A nanobody against a CZB domain-containing protein

The starting design was a nanobody of 122 residues, seated across helices and a short stretch of loop in a CZB domain-containing protein from a Polyangiaceae bacterium. All structures and binding effects described here came from computation, not measurement.

Target sequence: MKVDDAIAAHSKWKQRLKAYVDGSSKEKLSCDVVGKDDQCDLGRWLHSNDAKKLGAKAAELIPAHAEFHRCAADIVRCADHGKKAEAESKLAMGKDFSVVSAKVVTMLSALRAIMP

Starting nanobody sequence: QVQLQESGGGLVQAGGSLRLSCAKSGRTYIVFEMGWFRQAPGKEREFVAAIDWNDDYRNYADSVKGRFTILRDKGMNTAYLQMNSLEPEDTAVYYCAAELILTKKYKVEMFWGQGTQVTVSS

Here is the predicted structure of the unmutated complex.
Amino acid sequence: MKVDDAIAAHSKWKQRLKAYVDGSSKEKLSCDVVGKDDQCDLGRWLHSNDAKKLGAKAAELIPAHAEFHRCAADIVRCADHGKKAEAESKLAMGKDFSVVSAKVVTMLSALRAIMP
Amino acid sequence: QVQLQESGGGLVQAGGSLRLSCAKSGRTYIVFEMGWFRQAPGKEREFVAAIDWNDDYRNYADSVKGRFTILRDKGMNTAYLQMNSLEPEDTAVYYCAAELILTKKYKVEMFWGQGTQVTVSS
């Protein structure tokens, strides 16, 4: 797993979700798929033996990463059910998705410092 | 201790331009996003523009697209809002907002400036 690729992938989620909510995206997102924290490269790596060997820094990222996917899935669900204003509010600065996105990126940056 | 230092507001004729700036000080927090909200009398505070600090993604309210540009200088921890083609409807108090993270505790907090008045005369 390349940490910089994981940072880039997770940092771009805000852009993807904003475009999805405002209708400018042609992507078809599924809240069930988006909510699964074990289907991206980072999620698969976090549950590997290699990640377990890195100790607490990798372990603390697991719940933050899961919450990231839960927040993203909730926004997709709101958009798909016609709740555009609610979805926009959940994407705002300081709200749950923005908060957990900042945590995940910062935790990944800290993890990079201890990876071979 | 974090401070957001705002400047650039004032009075301008319709069609004119202003540039707001917002500088974050202090070393404990790292910037993740900076932007502006505005509040006109009798209205709720509304989003204007924001910029993601790491990937330079810029986001604007529909009412300002094409007229306002948000910029950042990472070295100075400063965001700028270039406001062109100002209209009387842009009259409001403009508040800088910053989403910051305290890296050792992974604590994310929103910080707000004190606000600066922008008045656009017809």
């Amino acid at each position: 797993m390349k940490v910089d690729d994981a940072i880039a992938a997770h940092s771009k989620w805000k852009q993807r979700l904003k475009a999805y909510v405002d209708g400018s995206s042609k992507e078809k997102l599924s809240c069930d798929v988006v909510g699964k924290d074990d289907q991206c490269d980072l999620g698969r790596w976090l549950h590997s033996n290699d990640a377990k060997k890195l100790g607490a820094k990798a372990a603390e990222l697991i719940p933050a990463h899961a919450e990231f996917h839960r927040c993203a899935a909730d926004i997709v669900r709101c958009a798909d059910h016609g709740k555009k204003a609610e979805a926009e509010s959940k994407l705002a600065m300081g709200k749950d998705f923005s908060v957990v996105s900042a945590k995940v990126v910062t935790m990944l940056s800290a993890l990079r410092a201890i990876m071979p | 201790q974090v401070q957001l230092q705002e400047s650039g507001g004032g009075l301008v004729q319709a069609g004119g331009s202003l540039r707001l700036s917002c500088a974050k000080s202090g070393r404990t927090y790292i910037v993740f996003e900076m932007g502006w909200f505005r509040q006109a009398p009798g209205k709720e505070r509304e989003f204007v523009a924001a910029i993601d600090w790491n990937d330079d993604y810029r986001n604007y309210a529909d009412s300002v697209k094409g007229r306002f540009t948000i910029l950042r200088d990472k070295g100075m921890n400063t965001a700028y809002l270039q406001m062109n083609s100002l209209e009387p409807e842009d009259t409001a108090v403009y508040y800088c907002a910053a989403e910051l993270i305290l890296t050792k505790k992974y604590k994310v907090e929103m910080f707000w400036g004190q606000g600066t008045q922008v008045t656009v005369s017809s």

Residues are numbered sequentially along each chain, not by an antibody scheme. In the binder's CDR1, Phe32 rested against target Ala102 and Val105, while Glu33 touched target Met93 and formed a salt bridge with target Lys14. In CDR2, Asp52 paired with the same lysine, Asp55 hydrogen-bonded to target Gln15, and Tyr57 and Asn59 lay against target Lys18. In CDR3, Glu99 hydrogen-bonded to target Gly94 and Ser98, while Ile101, Thr103, Tyr106, Val108 and Met110 covered a target surface running from Met93 to Met107. This nanobody served as the first working design, the best so far, against which a mutant was compared.

1. After mutation of phenylalanine 32 to leucine, aspartate 52 to glycine and valine 108 to threonine, the binder was predicted to bind far more loosely. Leu32 no longer reached target Val105, Gly52 gave up the salt bridge to target Lys14, and Thr108 lost target Lys103. The pose also shifted, and the damage could not be apportioned from this mutant alone.

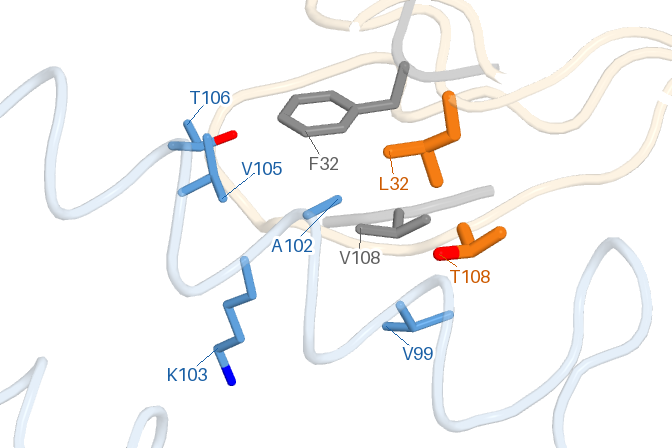
Valine 108 to threonine and phenylalanine 32 to leucine, with old side chains gray, new ones orange, and target Val99, Ala102, Lys103 and Val105 blue. Dashes in these pictures mark polar contacts in a single prediction; the description keeps to bonds found in a majority of the models.

2. Tyrosine 57 to lysine, compared with the working design, was predicted to reduce affinity. Lys57 still touched target Gln15 but lost target Lys18. An aromatic ring can lie along the hydrocarbon stem of a lysine, and a positive charge probably made a poorer neighbor.

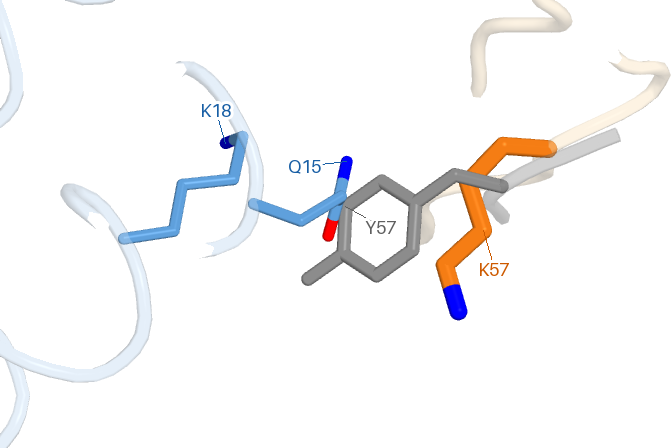
Tyrosine 57 to lysine, beside target Gln15 and Lys18.

3. With valine 108 to lysine, the modelled binder appeared to bind much less tightly. Valine had nestled against target Val99 and Lys103, whereas the mutant could not be placed reliably. A long, positive side chain plausibly suited neither the nonpolar neighbor nor the like-charged one.

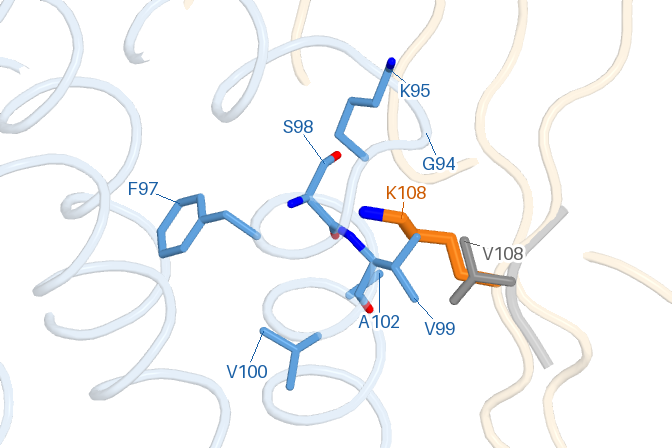
Valine 108 to lysine, laid onto the earlier pose near target Ser98, Val99 and Ala102.

4. The prediction for phenylalanine 32 to asparagine, glutamate 99 to methionine and tyrosine 106 to leucine was essentially no change in binding. Asn32 and Leu106 only grazed surfaces the aromatic rings had covered, while Met99 traded hydrogen bonds for packing against target Met93, Ser98 and Val99. That packing may have offset the losses. The mutant was not kept.

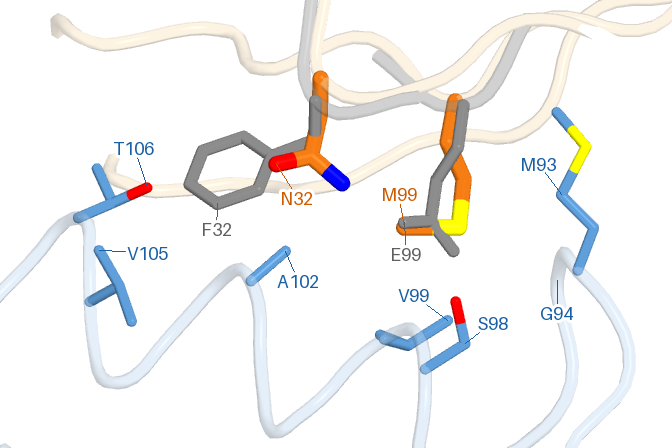
Glutamate 99 to methionine and phenylalanine 32 to asparagine, with target Met93, Ser98, Val99 and Ala102.

5. After phenylalanine 32 to leucine, glutamate 33 to leucine and glycine 35 to methionine, binding was expected to be far looser. No dependable pose emerged. Leu33 could not form the salt bridge to target Lys14, and Met35 may have crowded target Met93, but neither effect was separable from the loss of the Phe32 ring.

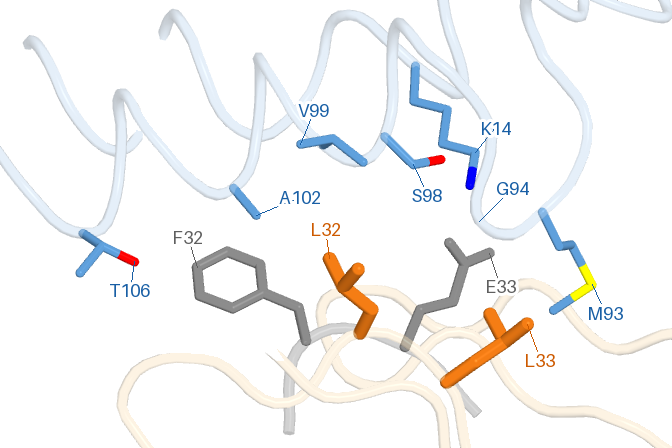
Phenylalanine 32 and glutamate 33, each to leucine, with target Lys14, Met93 and Ala102.

6. Glutamate 99 to glutamine was predicted to preserve affinity, and the working design stayed as it was. The amide retained the hydrogen bonds to target Ser98 and the Gly94 backbone, and also touched target Met93. A negative charge therefore seemed unnecessary here.

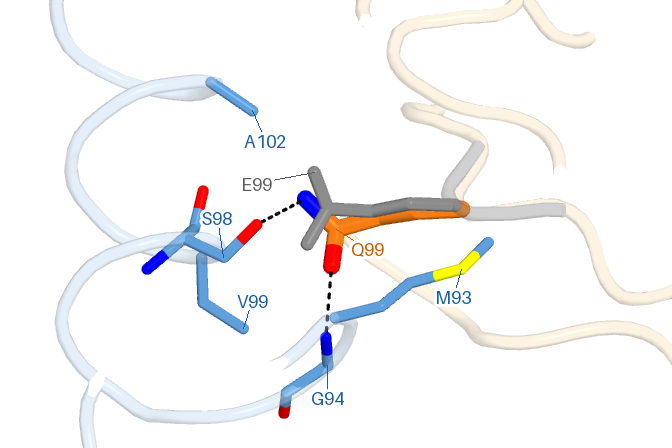
Glutamate 99 to glutamine, beside target Met93, Gly94 and Ser98.

7. With aspartate 55 to glutamate and valine 108 to isoleucine, the modelled binder appeared to bind less tightly. Glu55 lost the hydrogen bond to target Gln15, and Ile108 kept target Lys103 but not Val99. Binder Glu99 also let go of the target Gly94 backbone. Both mutations conserved chemistry while adding a carbon, suggesting a problem of fit.

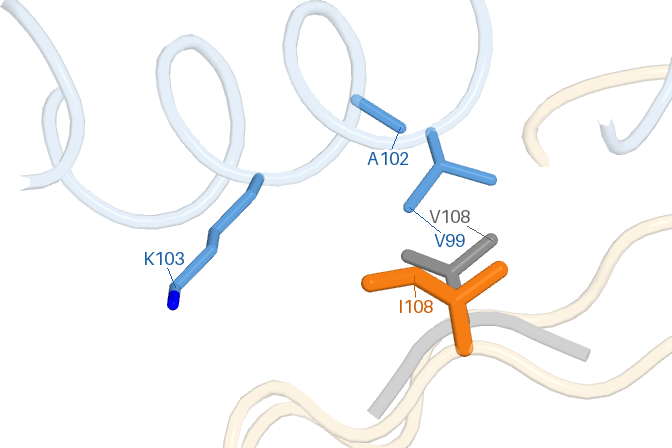
Valine 108 to isoleucine, with target Val99, Ala102 and Lys103.

8. The computed outcome for tyrosine 57 to alanine and valine 108 to threonine was a large loss of affinity. Ala57 fell short of target Lys18, and Thr108 only brushed target Val99, Ala102 and Lys103. Threonine resembles valine in shape, so its hydroxyl may have been unwelcome, although removing the tyrosine ring could also have been responsible.

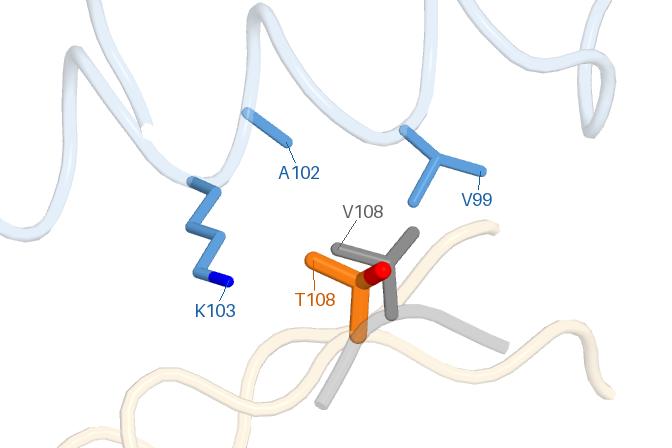
Valine 108 to threonine, with target Val99, Ala102 and Lys103.

9. After glutamate 33 to serine, alanine 50 to arginine and valine 108 to proline, the binder was predicted to bind more loosely. Pro108 kept the valine's contacts. Ser33 lost the salt bridge to target Lys14, and Arg50 brought a positive charge close to that lysine. New bonds from Arg50 to target Ser98 and from Asp55 to target Lys14 apparently did not compensate.

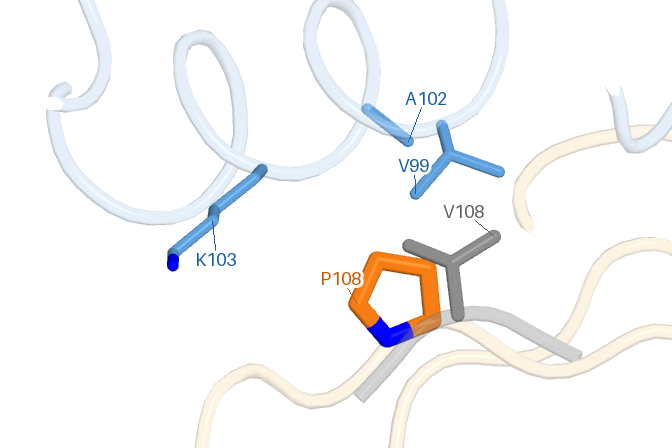
Valine 108 to proline, with target Val99, Ala102 and Lys103.

10. Phenylalanine 32 to leucine, on its own, was predicted to reduce affinity sharply. The ring had covered target Ala102 and Val105, and the mutant found no convincing pose. This mutation may thus have sufficed to spoil mutants 1 and 5. Yet asparagine had been tolerated here alongside the other changes in mutant 4, so the need for a ring seemed to depend on context.

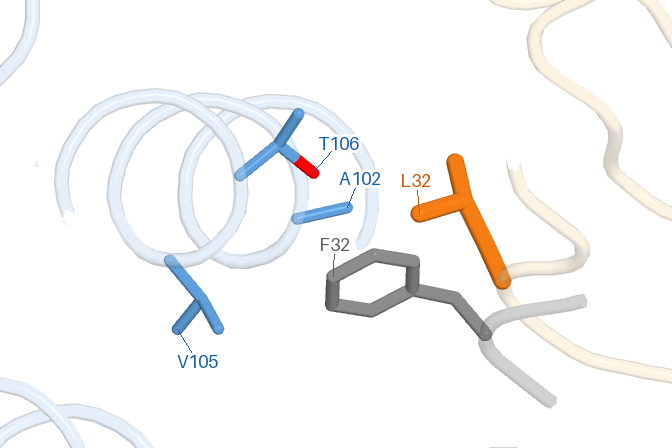
Phenylalanine 32 to leucine, near target Ala102, Val105 and Thr106.

11. With tyrosine 106 to arginine, the modelled binder appeared to bind far less tightly. Tyrosine had lain against target Glu60, Thr106 and Met107. Arginine could in principle have paired with that glutamate, but no reliable pose formed. The partly nonpolar site may have preferred an uncharged side chain.

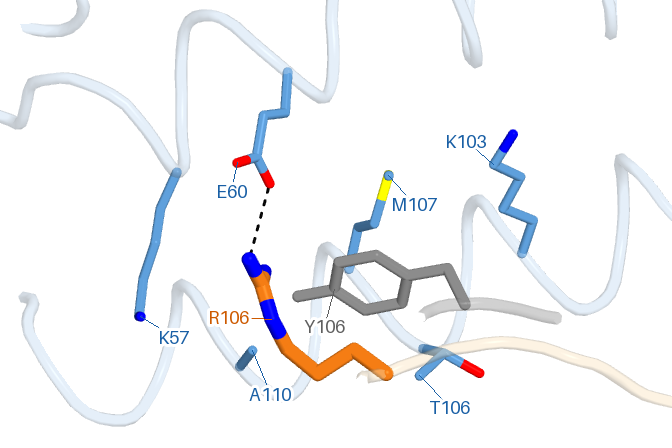
Tyrosine 106 to arginine, near target Glu60, Thr106 and Met107.

12. The prediction for aspartate 55 to asparagine was a gain in affinity, and this mutant became the working design. The hydrogen bond to target Gln15 gave way to one with the backbone of target Ser11, and binder Phe32 additionally reached target Ser101. Unlike charged aspartate, an asparagine side chain can donate a hydrogen bond, which may explain the new partner.

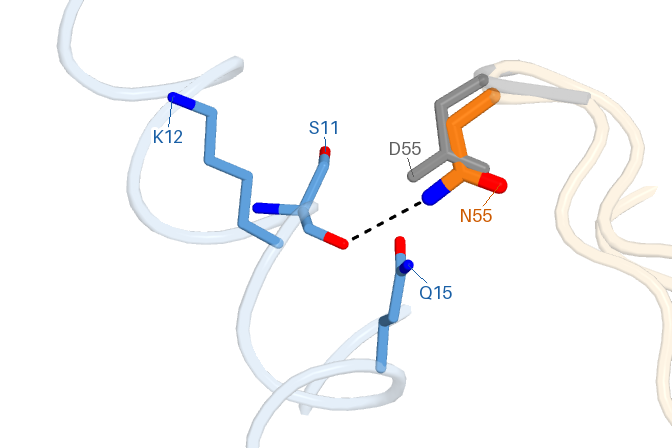
Aspartate 55 to asparagine, beside target Ser11, Lys12 and Gln15.

13. After methionine 110 to phenylalanine, binding was expected to be much looser. The ring still met target Met93 and Gly94, but binder Phe32, Ile101 and Thr103 lost touch with target Ser101, Lys103 and Thr106, respectively. Binder Asp62 also drew near the like-charged target Glu88. The rigid ring may have disturbed the seating of the whole nanobody.

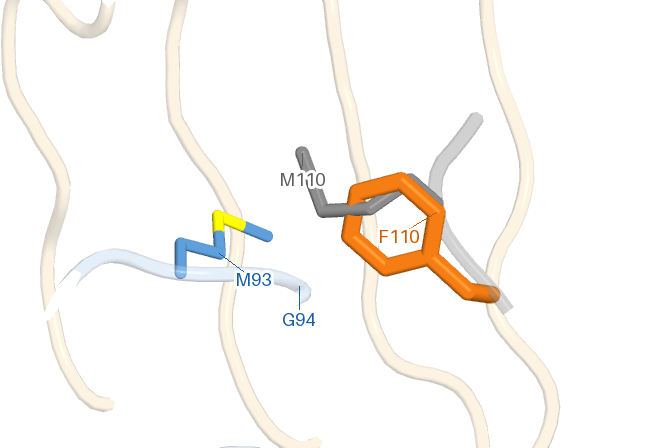
Methionine 110 to phenylalanine, beside target Met93 and Gly94.

14. Glycine 35 to aspartate with tyrosine 106 to glutamate was predicted to reduce affinity greatly, and the mutant's placement was uncertain. In the working design, Tyr106 now also hydrogen-bonded to target Glu60, which a glutamate would tend to repel. Asp35 may have added the cost of burying a charge near target Met93.

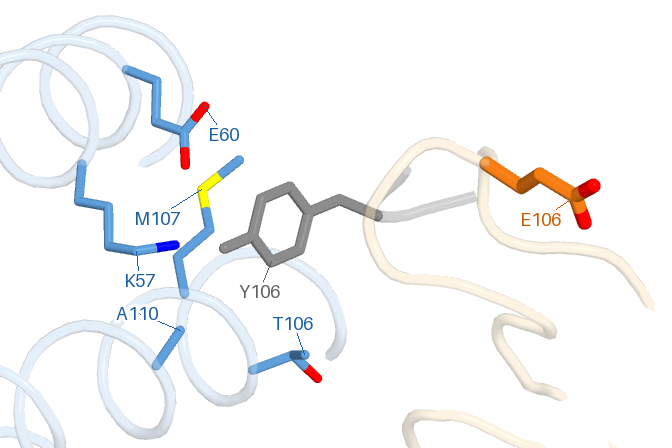
Tyrosine 106 to glutamate, laid onto the earlier pose near target Glu60, Thr106 and Met107.

15. With valine 31 to isoleucine, asparagine 54 to valine and glutamate 99 to leucine, the modelled binder appeared to bind more tightly, and all three were carried forward. Ile31, like the valine before it, made no lasting contact, while Val54 began to graze target Ser11 and Val105. Leu99 surrendered its predecessor's hydrogen bonds but stayed against target Ser98, and Val108 gained target Ala102. Leucine may have been easier to bury than glutamate, though its contribution was not isolated.

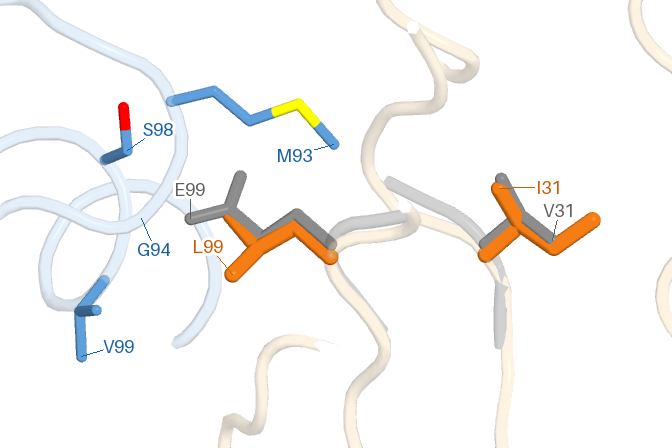
Glutamate 99 to leucine and valine 31 to isoleucine, with target Met93, Gly94, Ser98 and Val99.

16. The computed outcome for aspartate 52 to asparagine and isoleucine 101 to valine was a gain in affinity, and both entered the working design. Asn52 gave up the salt bridge to target Lys14, which remained paired with binder Glu33. Val101 kept target Thr106 and exchanged Lys103 for Ala102. Binder Tyr106 lost its hydrogen bond to target Glu60 but gained target Lys103 and Ala110. A better fit along the helix may have outweighed the lost polar bonds.

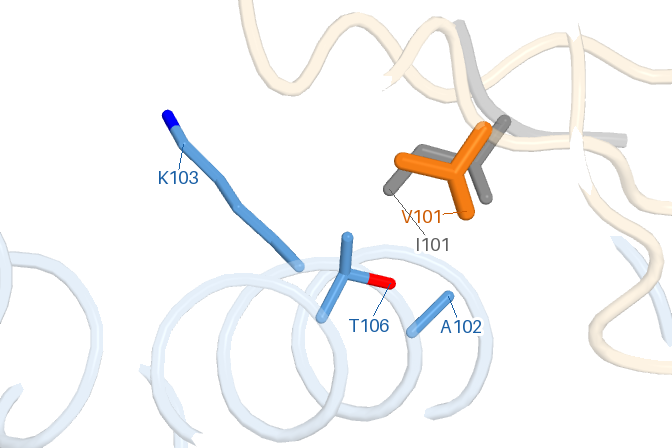
Isoleucine 101 to valine, with target Ala102, Lys103 and Thr106.

17. After tyrosine 106 to threonine, valine 108 to serine and methionine 110 to phenylalanine, the binder was predicted to bind far more loosely. Its new Thr106 missed target Lys103 and Ala110, and Ser108 only skimmed target Val99 and Ala102. Thinner packing was a plausible cause, but Phe110, which again kept its local contacts, had already been harmful alone.

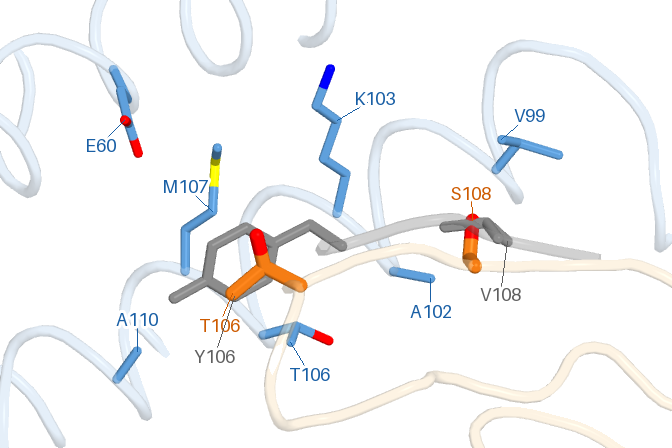
Tyrosine 106 to threonine and valine 108 to serine, with target Val99, Lys103, Met107 and Ala110.

18. Methionine 110 to leucine was predicted to preserve affinity and was not adopted. Leu110 held target Met93 while losing Gly94. Set beside the phenylalanine result, this suggested room for an aliphatic chain of about methionine's size, but not for that bulkier ring.

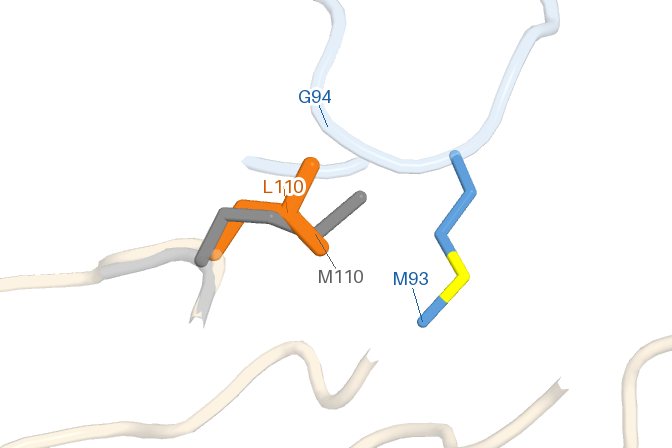
Methionine 110 to leucine, beside target Met93 and Gly94.

19. With glutamate 33 to proline, alanine 98 to glutamine and tyrosine 106 to glycine, the modelled binder appeared to bind much less tightly. No trustworthy pose was found. The mutations removed the remaining salt-bridge partner of target Lys14, added bulk near target Met93 and deleted the ring that spanned target Lys103 to Ala110. Any of these could have contributed.

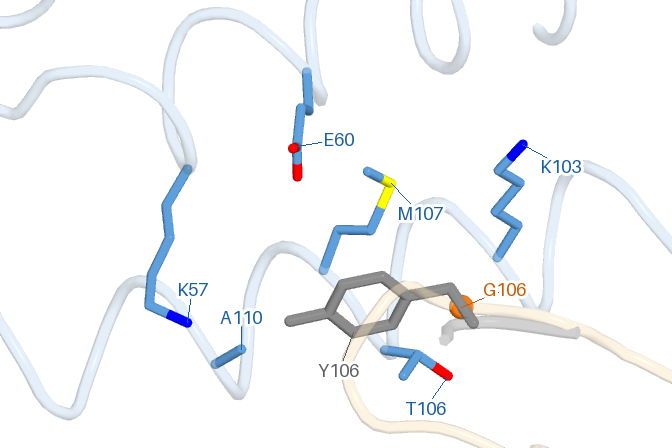
Tyrosine 106 to glycine, near target Lys103, Thr106, Met107 and Ala110.

The best design overall was mutant 16, predicted to bind far better than the start, with a confidently modelled interface. It carried valine 31 to isoleucine, aspartate 52 to asparagine, asparagine 54 to valine, aspartate 55 to asparagine, glutamate 99 to leucine and isoleucine 101 to valine.

Final nanobody sequence: QVQLQESGGGLVQAGGSLRLSCAKSGRTYIIFEMGWFRQAPGKEREFVAAINWVNDYRNYADSVKGRFTILRDKGMNTAYLQMNSLEPEDTAVYYCAALLVLTKKYKVEMFWGQGTQVTVSS

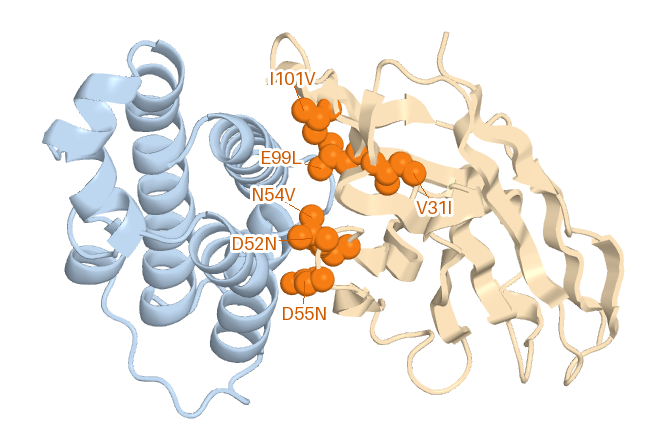
The whole final complex, with the target pale blue, the binder pale orange and side chains that differ from the start as orange spheres.

The predictions favored a largely nonpolar binder surface fitted to the target from Met93 to Ala110. Its main elements were Phe32 against target Ser101, Ala102 and Val105, Tyr106 against target Lys103, Thr106, Met107 and Ala110, and the compact Val108 against target Val99, Ala102 and Lys103. Methionine or leucine suited binder position 110. Uncharged residues were accepted at binder position 99, and leucine there and valine at 101 each belonged to a favorable combination.

On the polar side, the favored binder kept Glu33 paired with target Lys14, Tyr57 against target Gln15, and a neutral amide at position 55 bonded to the target Ser11 backbone. The acids at binder positions 52, 55 and 99 were dispensable. The predictions argued against leucine at binder position 32, lysine at 57 or 108, a charge at 106 and phenylalanine at 110. On the weaker evidence of combined mutations, they also discouraged replacing the binder's Glu33, enlarging its Gly35 or putting a small polar residue at its position 108.